# Sixteen questions put to a tryptophan

What should a binder do with a large, flat tryptophan on its target's surface? That residue is the landmark of this site on lamin tail domain-containing protein 1, from Neognathae. Here are the two chains.

Target: MENHGRTRSAYEGYQKSASSAIGNLKIAEIDPGGHFVKILNCAPEKEESIGDYLLKQDVQGQLVAVFRFPPETRMGPDSTVTVWAADATVLHKSPSDFLCKDLERFRTTLDCATILCEPSGQAVAWYTPLYWNRRQGWVAKEESEKS

Starting binder, an 81-residue minibinder: NEKIEKIKKKIKKLKKIFKKLWKMHLKIAKKMSELDEDDEEMERKYEKQLLKLNKMMFKVYRKIDKAQEELKKAKEEAAAQ

Computed backbone of the complex, before any changes:
């Protein structure tokens, strides 16, 4: 079944999300296990600068995570970058991989907004999870790393 | 000082709206989580409501950002005399 944008299947649970953006930079995905956040440049022909942008998580008005992109970070057209949490075991060797070393896992609870901000502090992308979890698929996903 | 207080009141009002939108979002998200596993019609209906709330929350969040910038500037002007 290819018509779902969900990352999980097989009744282990899945999570849908709502993502809004002002410009070309969008929060495309947050790993259900909290291991990464993916940012997408939706522009088909335009490179975007994301240097000094802030990736934030906010729970009920309380800032709980902040990551700042290095100053000279650029994203080609239709490209993605991945910000990894410290608990991730993936090798971070590509120029599109970034490590949020002070954060074990990104928050995935329904009361958490994930926000991308320009260096000025102005929010340009907004992400909230939609929640459908009948079988706690997060536990199964974390264990599947070894497969 | 009067300008600063007007902006503070605006921010407080916007934060109340934001909190109400979050409460609505969480209520609908909980209803969505309680759906039968194959109830695609209700899933689509709740998804549409949550998408509308997401857009509204983002707009209010940005209005709060803008009002906070206005407050910062007003405080700098008052301090500069």
């Amino acid at each position: 079944m290819e018509n779902h944008g969900r990352t999980r299947s097989a009744y282990e649970g899945y999570q849908k999300s709502a993502s809004s953006a002002i410009g070309n930079l969008k929060i495309a995905e947050i790993d259900p296990g909290g291991h990464f956040v993916k940012i997408l440049n939706c522009a088909p022909e335009k490179e975007e600068s994301i240097g000094d942008y802030l990736l934030k998580q906010d729970v009920q008005g309380q800032l709980v995570a902040v990551f700042r992109f290095p100053p000279e970070t650029r994203m080609g057209p239709d490209s993605t970058v991945t910000v990894w949490a410290a608990d991730a075991t993936v090798l971070h060797k590509s120029p599109s991989d970034f490590l949020c070393k002070d954060l074990e896992r990104f928050r995935t609870t329904l009361d958490c907004a994930t926000i991308l901000c320009e260096p000025s502090g102005q929010a340009v992308a907004w992400y909230t999870p939609l929640y459908w979890n009948r079988r706690q698929g997060w536990v199964a996903k974390e264990e599947s790393e070894k497969s | 000082n009067e300008k600063i207080e007007k902006i503070k009141k605006k921010i407080k009002k916007l934060k109340k709206i934001f909190k109400k939108l979050w409460k609505m979002h969480l209520k609908i998200a909980k209803k969505m989580s309680e759906l039968d596993e194959d109830d695609e019609e209700m899933e689509r209906k709740y998804e549409k409501q949550l998408l509308k709330l997401n857009k509204m929350m983002f707009k209010v969040y940005r209005k709060i950002d803008k009002a906070q910038e206005e407050l910062k500037k007003a405080k700098e002007e008052a301090a500069a005399q």

The tryptophan is the target's Trp126. In the starting model, binder helix 1 places Phe18 on it, and helix 2 adds Met57, Phe58 and Tyr61. Nearby lie the target's Tyr131 and its positively charged Lys16. Structures and outcomes alike are computed, not measured: a structure prediction model rates each interface, and the ratings are compared. Whether any of these designs really binds is unknown.

## 1. Tyr61 to Gly

Tyr61, on helix 2, packs against the target's Ile115, Ala123 and Trp126. Glycine has no side chain to offer them. How does this mutant stack up against the current lead, which is the starting design?

Far behind it, by prediction, so the lead stays. The model finds no dependable placement for the mutant, so its contacts can't be read. Losing a large aromatic ring is the likely reason.

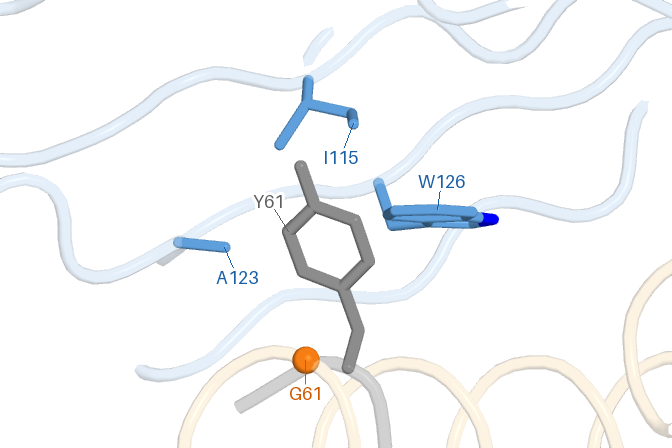
Tyr61 to Gly, with the old side chain in gray, the new residue in orange and the target's Ile115, Ala123 and Trp126 in blue. Each close-up shows one of several predicted models, with close polar atoms joined by dashes; the discussion ignores those that don't recur across predictions.

## 2. Met57 to Gln

Met57, also on helix 2, rests on Trp126. If you swap this greasy side chain for a polar one, what would you anticipate for binding?

A large predicted improvement, and this mutant becomes the current lead. Gln57 still packs on Trp126, so its own contacts don't explain the gain. Elsewhere, binder His25 now hydrogen-bonds to the backbone of the target's Leu110 and Pro129, and Met32 reaches Tyr131. Those additions may contribute.

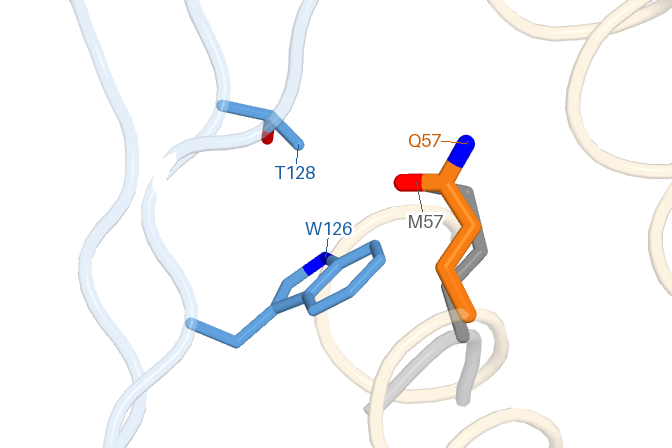
Met57 to Gln, with the target's Trp126 and Thr128.

## 3. Phe18 to Met, Leu51 to Ile, Gln57 to Arg, Phe58 to Gln

Phe18 and Gln57 pack on Trp126, and Leu51 on Ala18. Phe58 covers a whole strip of target: Ser20, Ala21, Ile22, Ala123, Val124, Ala125 and Trp126. Do these four mutations help or hurt?

They hurt, and the predicted drop is large; the lead stands. Gln58 keeps only Trp126 and a hydrogen bond to Ser20. Met18 shifts to Gly61, while Ile51 and Arg57 make only slight contact. A new salt bridge from Asp65 to the target's Lys56 doesn't compensate. Lost aromatic cover is a likely factor, though four changes came together.

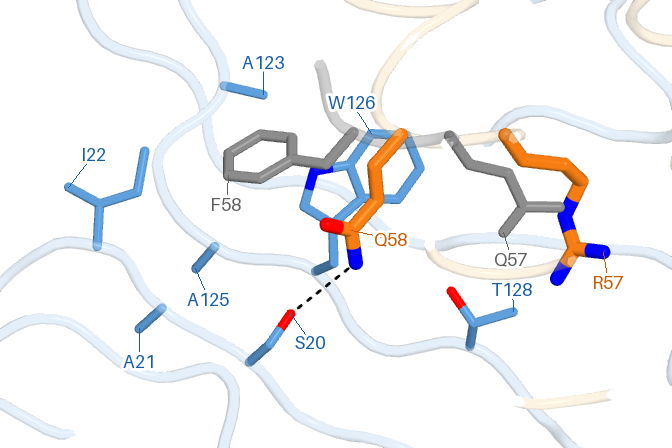
Phe58 to Gln and Gln57 to Arg, with the target's Ser20, Ala21, Ile22, Ala123, Ala125, Trp126 and Thr128.

## 4. Phe18 to Val

Now Phe18 changes alone, still starting from its packing on Trp126. Valine is also greasy, but smaller. Gain, loss or neutral?

A loss, and a large one in the prediction, so the lead is unchanged. Val18 no longer packs on Trp126 and just grazes Gly61. It is probably too small to replace the ring.

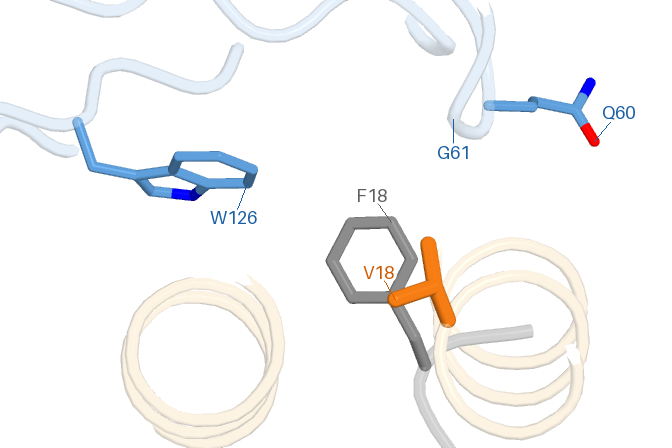
Phe18 to Val, with the target's Gln60, Gly61 and Trp126.

## 5. Phe18 to Ser, Met32 to Tyr, Leu35 to Gln, Arg62 to Phe

Phe18 packs on Trp126, Met32 on Tyr131, and Leu35 brushes Arg134. Arg62 packs on Ile22 and Gln122 and hydrogen-bonds to the backbone of Ala123. Would this mutant be preferred over the current lead?

No; the lead is predicted to bind far better and is kept. Ser18 has no steady contact. Phe62 keeps its packing but, having no polar group, gives up the hydrogen bond. Tyr32 adds Leu130, and Gln35 gains a backbone hydrogen bond to Arg134. The shares of blame can't be separated.

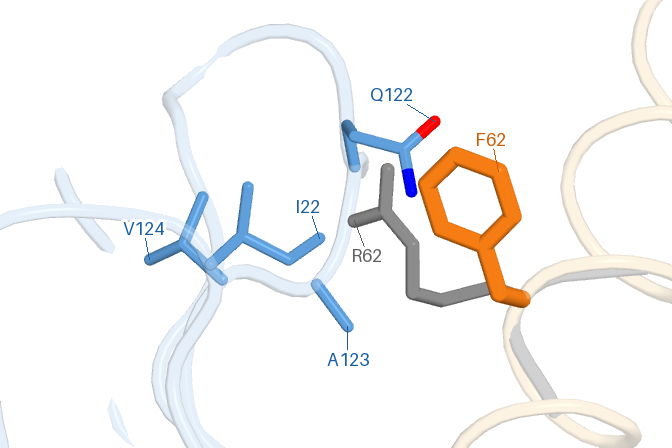
Arg62 to Phe, with the target's Ile22, Gln122, Ala123 and Val124.

## 6. Leu26 to Ile, Met32 to Gln, Leu51 to Phe, Gln57 to Arg

Leu26 packs on Leu110 and Asp111, Met32 on Tyr131, Leu51 on Ala18, and Gln57 on Trp126. How do these mutations change binding?

They erode it severely, by prediction, and the lead remains. Yet the new residues keep nearly all those partners; only Ile26 loses one, Asp111. Trp22 also leaves Thr128, and His25 drops its bond to the backbone of Leu110. These contacts don't really explain so large a fall.

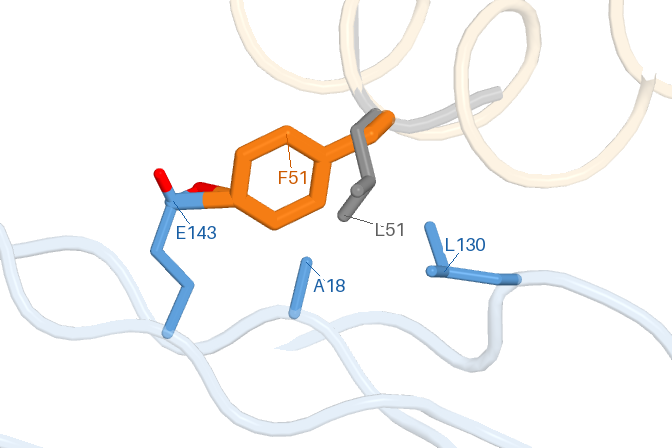
Leu51 to Phe, the old binder laid onto the new pose, with the target's Ala18, Leu130 and Glu143.

## 7. Phe58 to Tyr, Tyr61 to Lys

Phe58 covers its strip from Ser20 to Trp126, and Tyr61 sits on Ile115, Ala123 and Trp126. One mutation adds a hydroxyl; the other replaces a ring with a charged chain. How does the pair compare with the current lead?

Far behind it, the model predicts, so the lead holds. Tyr58 keeps most of the packing and gains hydrogen bonds to the backbone of Ile22 and Val124. Lys61 keeps only Trp126. A charged chain probably suits this greasy patch poorly, but the two changes aren't separated.

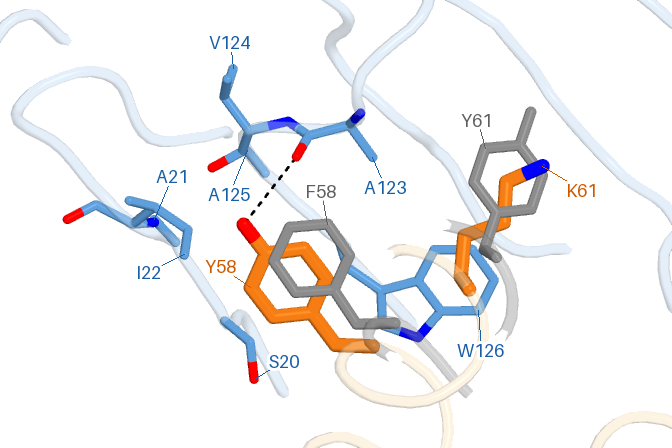
Phe58 to Tyr and Tyr61 to Lys, with the target's Ser20, Ala21, Ile22, Ala123, Val124, Ala125 and Trp126.

## 8. Phe58 to Asn

Take Phe58 by itself, with that same strip beneath it, and make it a small polar residue. What outcome would you expect?

A steep predicted decline; the lead stays put. The model gives no reliable pose, so there are no new contacts to describe. Asparagine is likely too small and too polar to replace the ring.

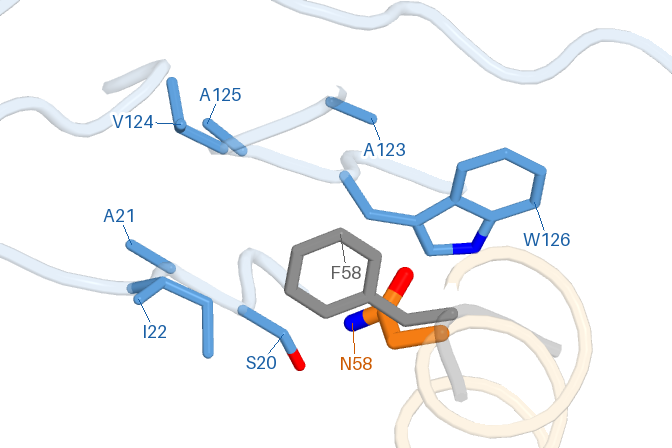
Phe58 to Asn, the mutant laid onto the earlier design's pose, with the target's Ser20, Ala21, Ile22, Ala123, Val124, Ala125 and Trp126.

## 9. Glu34 to Ala, Glu37 to Asp, Glu43 to Ser, Gln57 to Trp

Glu34 touches nothing steadily, and Glu37 only skims Arg135. Glu43 hydrogen-bonds to Tyr131, and Gln57 packs on Trp126. Does this set help or hurt?

It hurts, with a large predicted loss, and the lead survives. That may surprise you: Asp37 forms a salt bridge with Arg135, and Trp57 spreads over Ala113, Ile115, Trp126 and Thr128. But Ser43 loses Tyr131, and Phe18 comes off Trp126. Those losses may outweigh the gains.

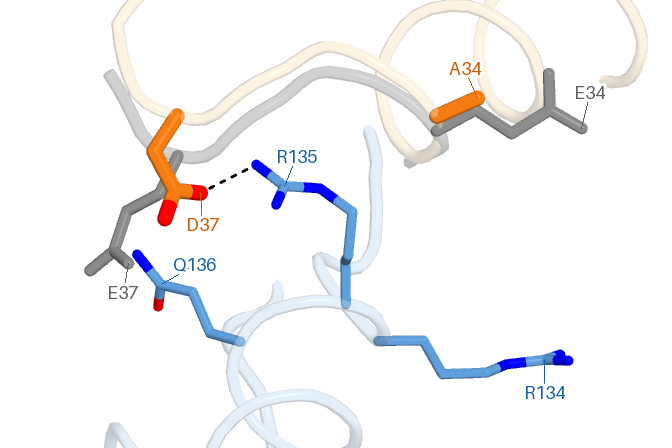
Glu37 to Asp and Glu34 to Ala, with the target's Arg134, Arg135 and Gln136.

## 10. Trp22 to Gln, Glu37 to Met, Glu43 to Tyr, Gln57 to Trp

Trp22, on helix 1, packs on Gln60, Asp111, Cys112, Ala113 and Thr128. Glu37 skims Arg135, Glu43 hydrogen-bonds to Tyr131, and Gln57 packs on Trp126. Gain, loss or neutral?

A large predicted loss, leaving the lead in place. Gln22 keeps Gln60 and hydrogen-bonds to the backbone of Asp111, but its other packing goes. Met37, Tyr43 and Trp57 all gain contacts. The smaller, polar residue at 22 is a plausible weak point, not a proven one.

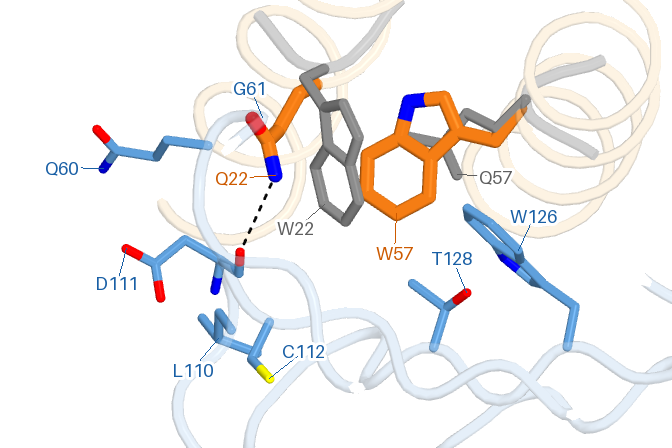
Trp22 to Gln and Gln57 to Trp, with the target's Gln60, Gly61, Leu110, Asp111, Cys112, Trp126 and Thr128.

## 11. Phe18 to Tyr, Met32 to Val, Asp38 to Ser, Glu69 to Ile

Phe18 packs on Trp126 and Met32 on Tyr131; Asp38 and Glu69 make no steady contact. Would you prefer this mutant to the current lead?

Yes: it is predicted to bind better, and it takes over as the current lead. Tyr18 stays on Trp126, adds Asp58, Gln60 and Gly61, and hydrogen-bonds to Asp58. Val32 keeps Tyr131, and Ile69 lightly meets Ser120 to Gln122. Tyrosine keeps the ring and adds a polar group, which probably helps, though the credit is shared.

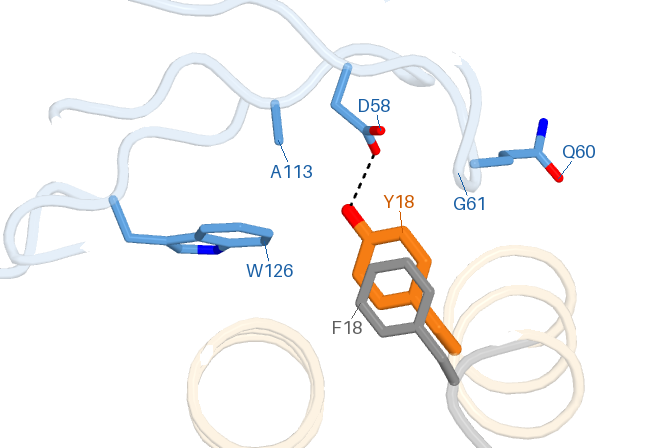
Phe18 to Tyr, with the target's Asp58, Gln60, Gly61, Ala113 and Trp126.

## 12. Arg62 to Lys

Arg62 packs on Ile22 and Gln122. Its side chain hydrogen-bonds to the backbone of Ala123, and its own backbone bonds to Gln122. Lysine keeps the positive charge. How, briefly, does binding change?

It weakens, the model predicts, and the lead is retained. Lys62 only skims Ile22 and Ala123, and both hydrogen bonds go. Neighboring Phe58 also leaves Ala123 and Val124. Charge alone seems not to be enough here.

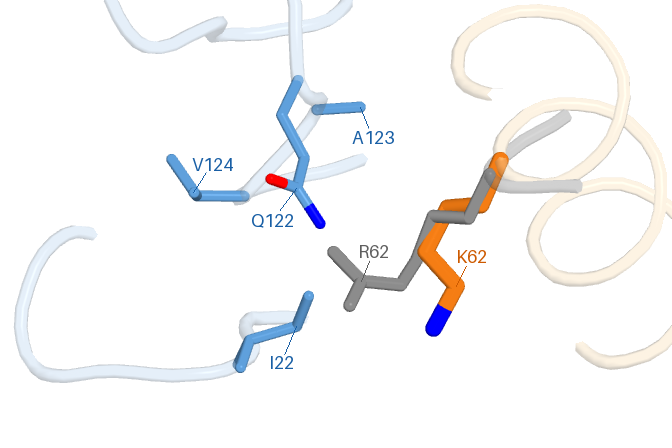
Arg62 to Lys, with the target's Ile22, Gln122, Ala123 and Val124.

## 13. Lys19 to Asp, Val32 to Leu, Glu47 to Asp, Phe58 to Trp

Lys19 grazes Gln60, and Val32 packs on Tyr131. Glu47 holds a salt bridge with Lys16 and both packs on and hydrogen-bonds to Tyr131. Phe58 covers Ser20, Ile22 and Ala123 to Trp126. How does this mutant measure up to the current lead?

Behind it in the prediction, so no change of lead. Trp58 touches everything Phe58 did. Asp47, though, barely reaches Lys16 and loses Tyr131. Its shorter chain is one likely cause among four changes.

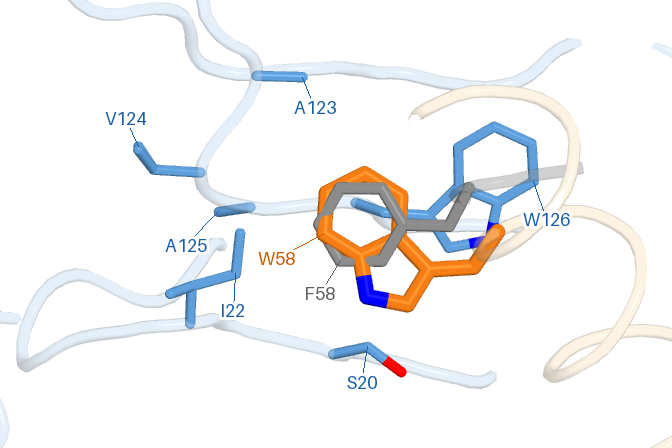
Phe58 to Trp, with the target's Ser20, Ile22, Ala123, Val124, Ala125 and Trp126.

## 14. Asn54 to Ser, Gln57 to Met

Asn54 hydrogen-bonds to Thr128, and Gln57 packs on Trp126. Notice that the second mutation restores the starting residue. What would you anticipate?

An improvement, by prediction, and this mutant becomes the current lead. Ser54 bonds to Trp126 through both backbone and side chain, and keeps Thr128. Met57 still packs on Trp126. The added hydrogen bonds may help, but the pair can't be split.

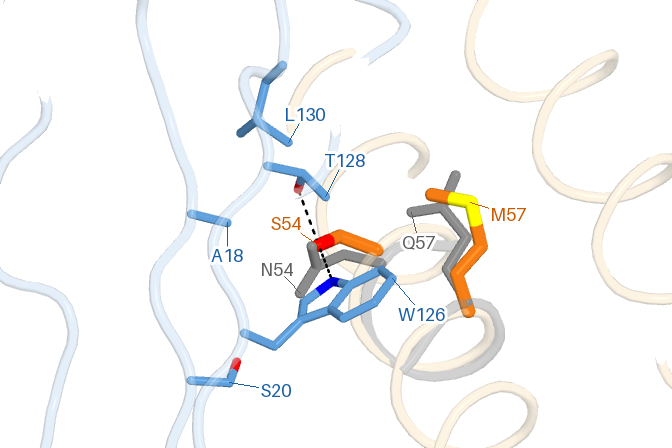
Asn54 to Ser and Gln57 to Met, with the target's Ala18, Ser20, Trp126, Thr128 and Leu130.

## 15. Tyr18 to Val, Glu40 to Thr, Phe58 to Tyr, Arg62 to Val

Tyr18 bonds to Asp58 and packs around it and Trp126. Glu40 skims Arg135, Phe58 covers its strip, and Arg62 grips Ile22, Gln122 and Ala123. Do these mutations help or hurt?

They hurt badly in the prediction; the lead stays. Val18 keeps only Gly61, Tyr58 only Ile22 and Trp126, and Val62 nothing steady. Lost size and polarity probably both matter, in unknown shares.

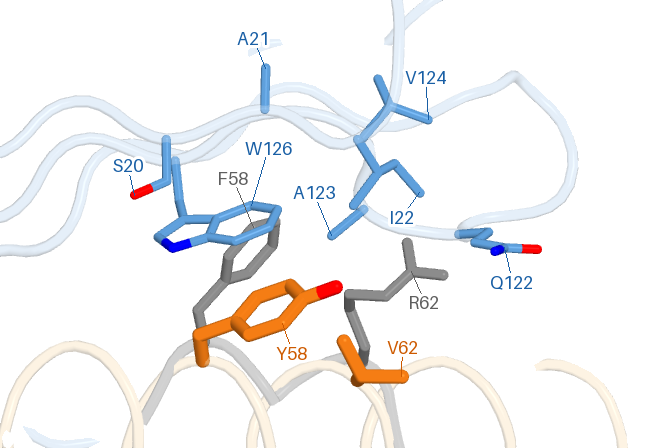
Phe58 to Tyr and Arg62 to Val, with the target's Ser20, Ala21, Ile22, Gln122, Ala123, Val124 and Trp126.

## 16. Glu40 to Val, Glu41 to Lys, Lys52 to Arg, Asp65 to Thr

Glu40 skims Arg135; Glu41 and Lys52 touch nothing steadily. Asp65 packs on Gly121 and Gln122 and hydrogen-bonds to the backbone of Ala123. Gain, loss or neutral?

Neutral: predicted binding is about the same, and the lead is kept. Thr65 holds the Ala123 bond and adds one to Gln122, while Arg62 loses its contacts with Gln122. Gains and losses may roughly cancel.

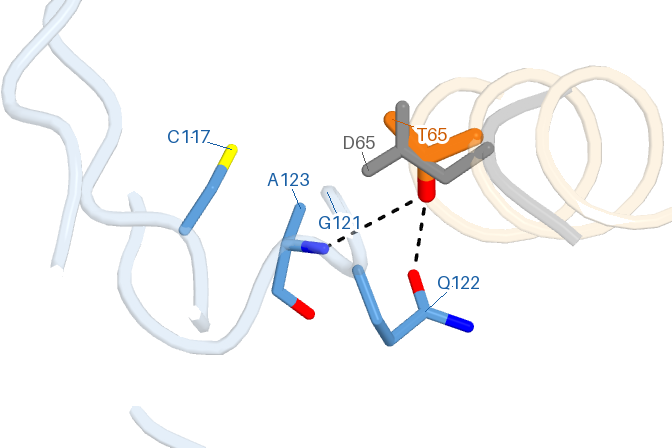
Asp65 to Thr, with the target's Cys117, Gly121, Gln122 and Ala123.

## What does this target want from a binder?

The overall best is the mutant with Ser54 and Met57, built on the earlier Tyr18, Val32, Ser38 and Ile69. It is predicted to bind far better than the start.

Final binder: NEKIEKIKKKIKKLKKIYKKLWKMHLKIAKKVSELDESDEEMERKYEKQLLKLSKMMFKVYRKIDKAQIELKKAKEEAAAQ

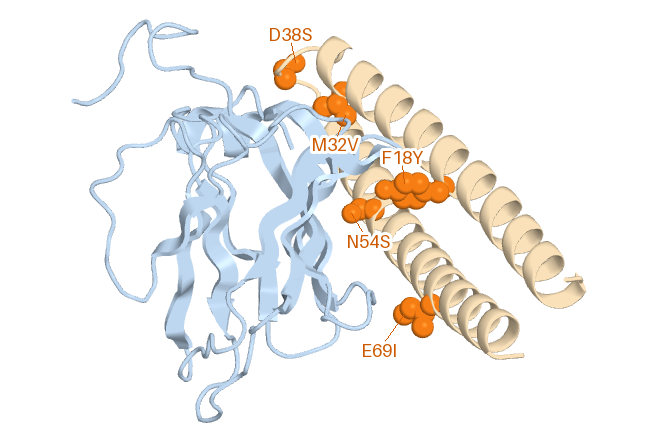
The whole final complex, target in pale blue and binder in pale orange, with side chains that differ from the start as orange spheres.

The predictions favor aromatic cover over the target's Trp126. At binder position 58 they favor phenylalanine: every replacement tried there ranks lower, though only asparagine was tested alone. Position 61 favors tyrosine over glycine, and probably over lysine. Position 18 wants a ring; valine alone fails badly, and tyrosine appears in a better-ranked combination.

Position 62 favors arginine, which both packs and hydrogen-bonds; lysine alone is worse. More tentatively, keep tryptophan at 22 and glutamate at 47, facing Lys16 and Tyr131. Serine at 54 looks promising, but it was tested only alongside Met57.

Position 57 resists a simple rule. Glutamine beats methionine in one setting, yet methionine returns in a better pair, so its neighbors may matter. Arginine and tryptophan there appear only in losing combinations. Position 65 may tolerate threonine in place of aspartate.

Above all, the predictions advise against small or polar replacements for the rings at 18, 58 and 61, and against counting new contacts as proof of a better binder.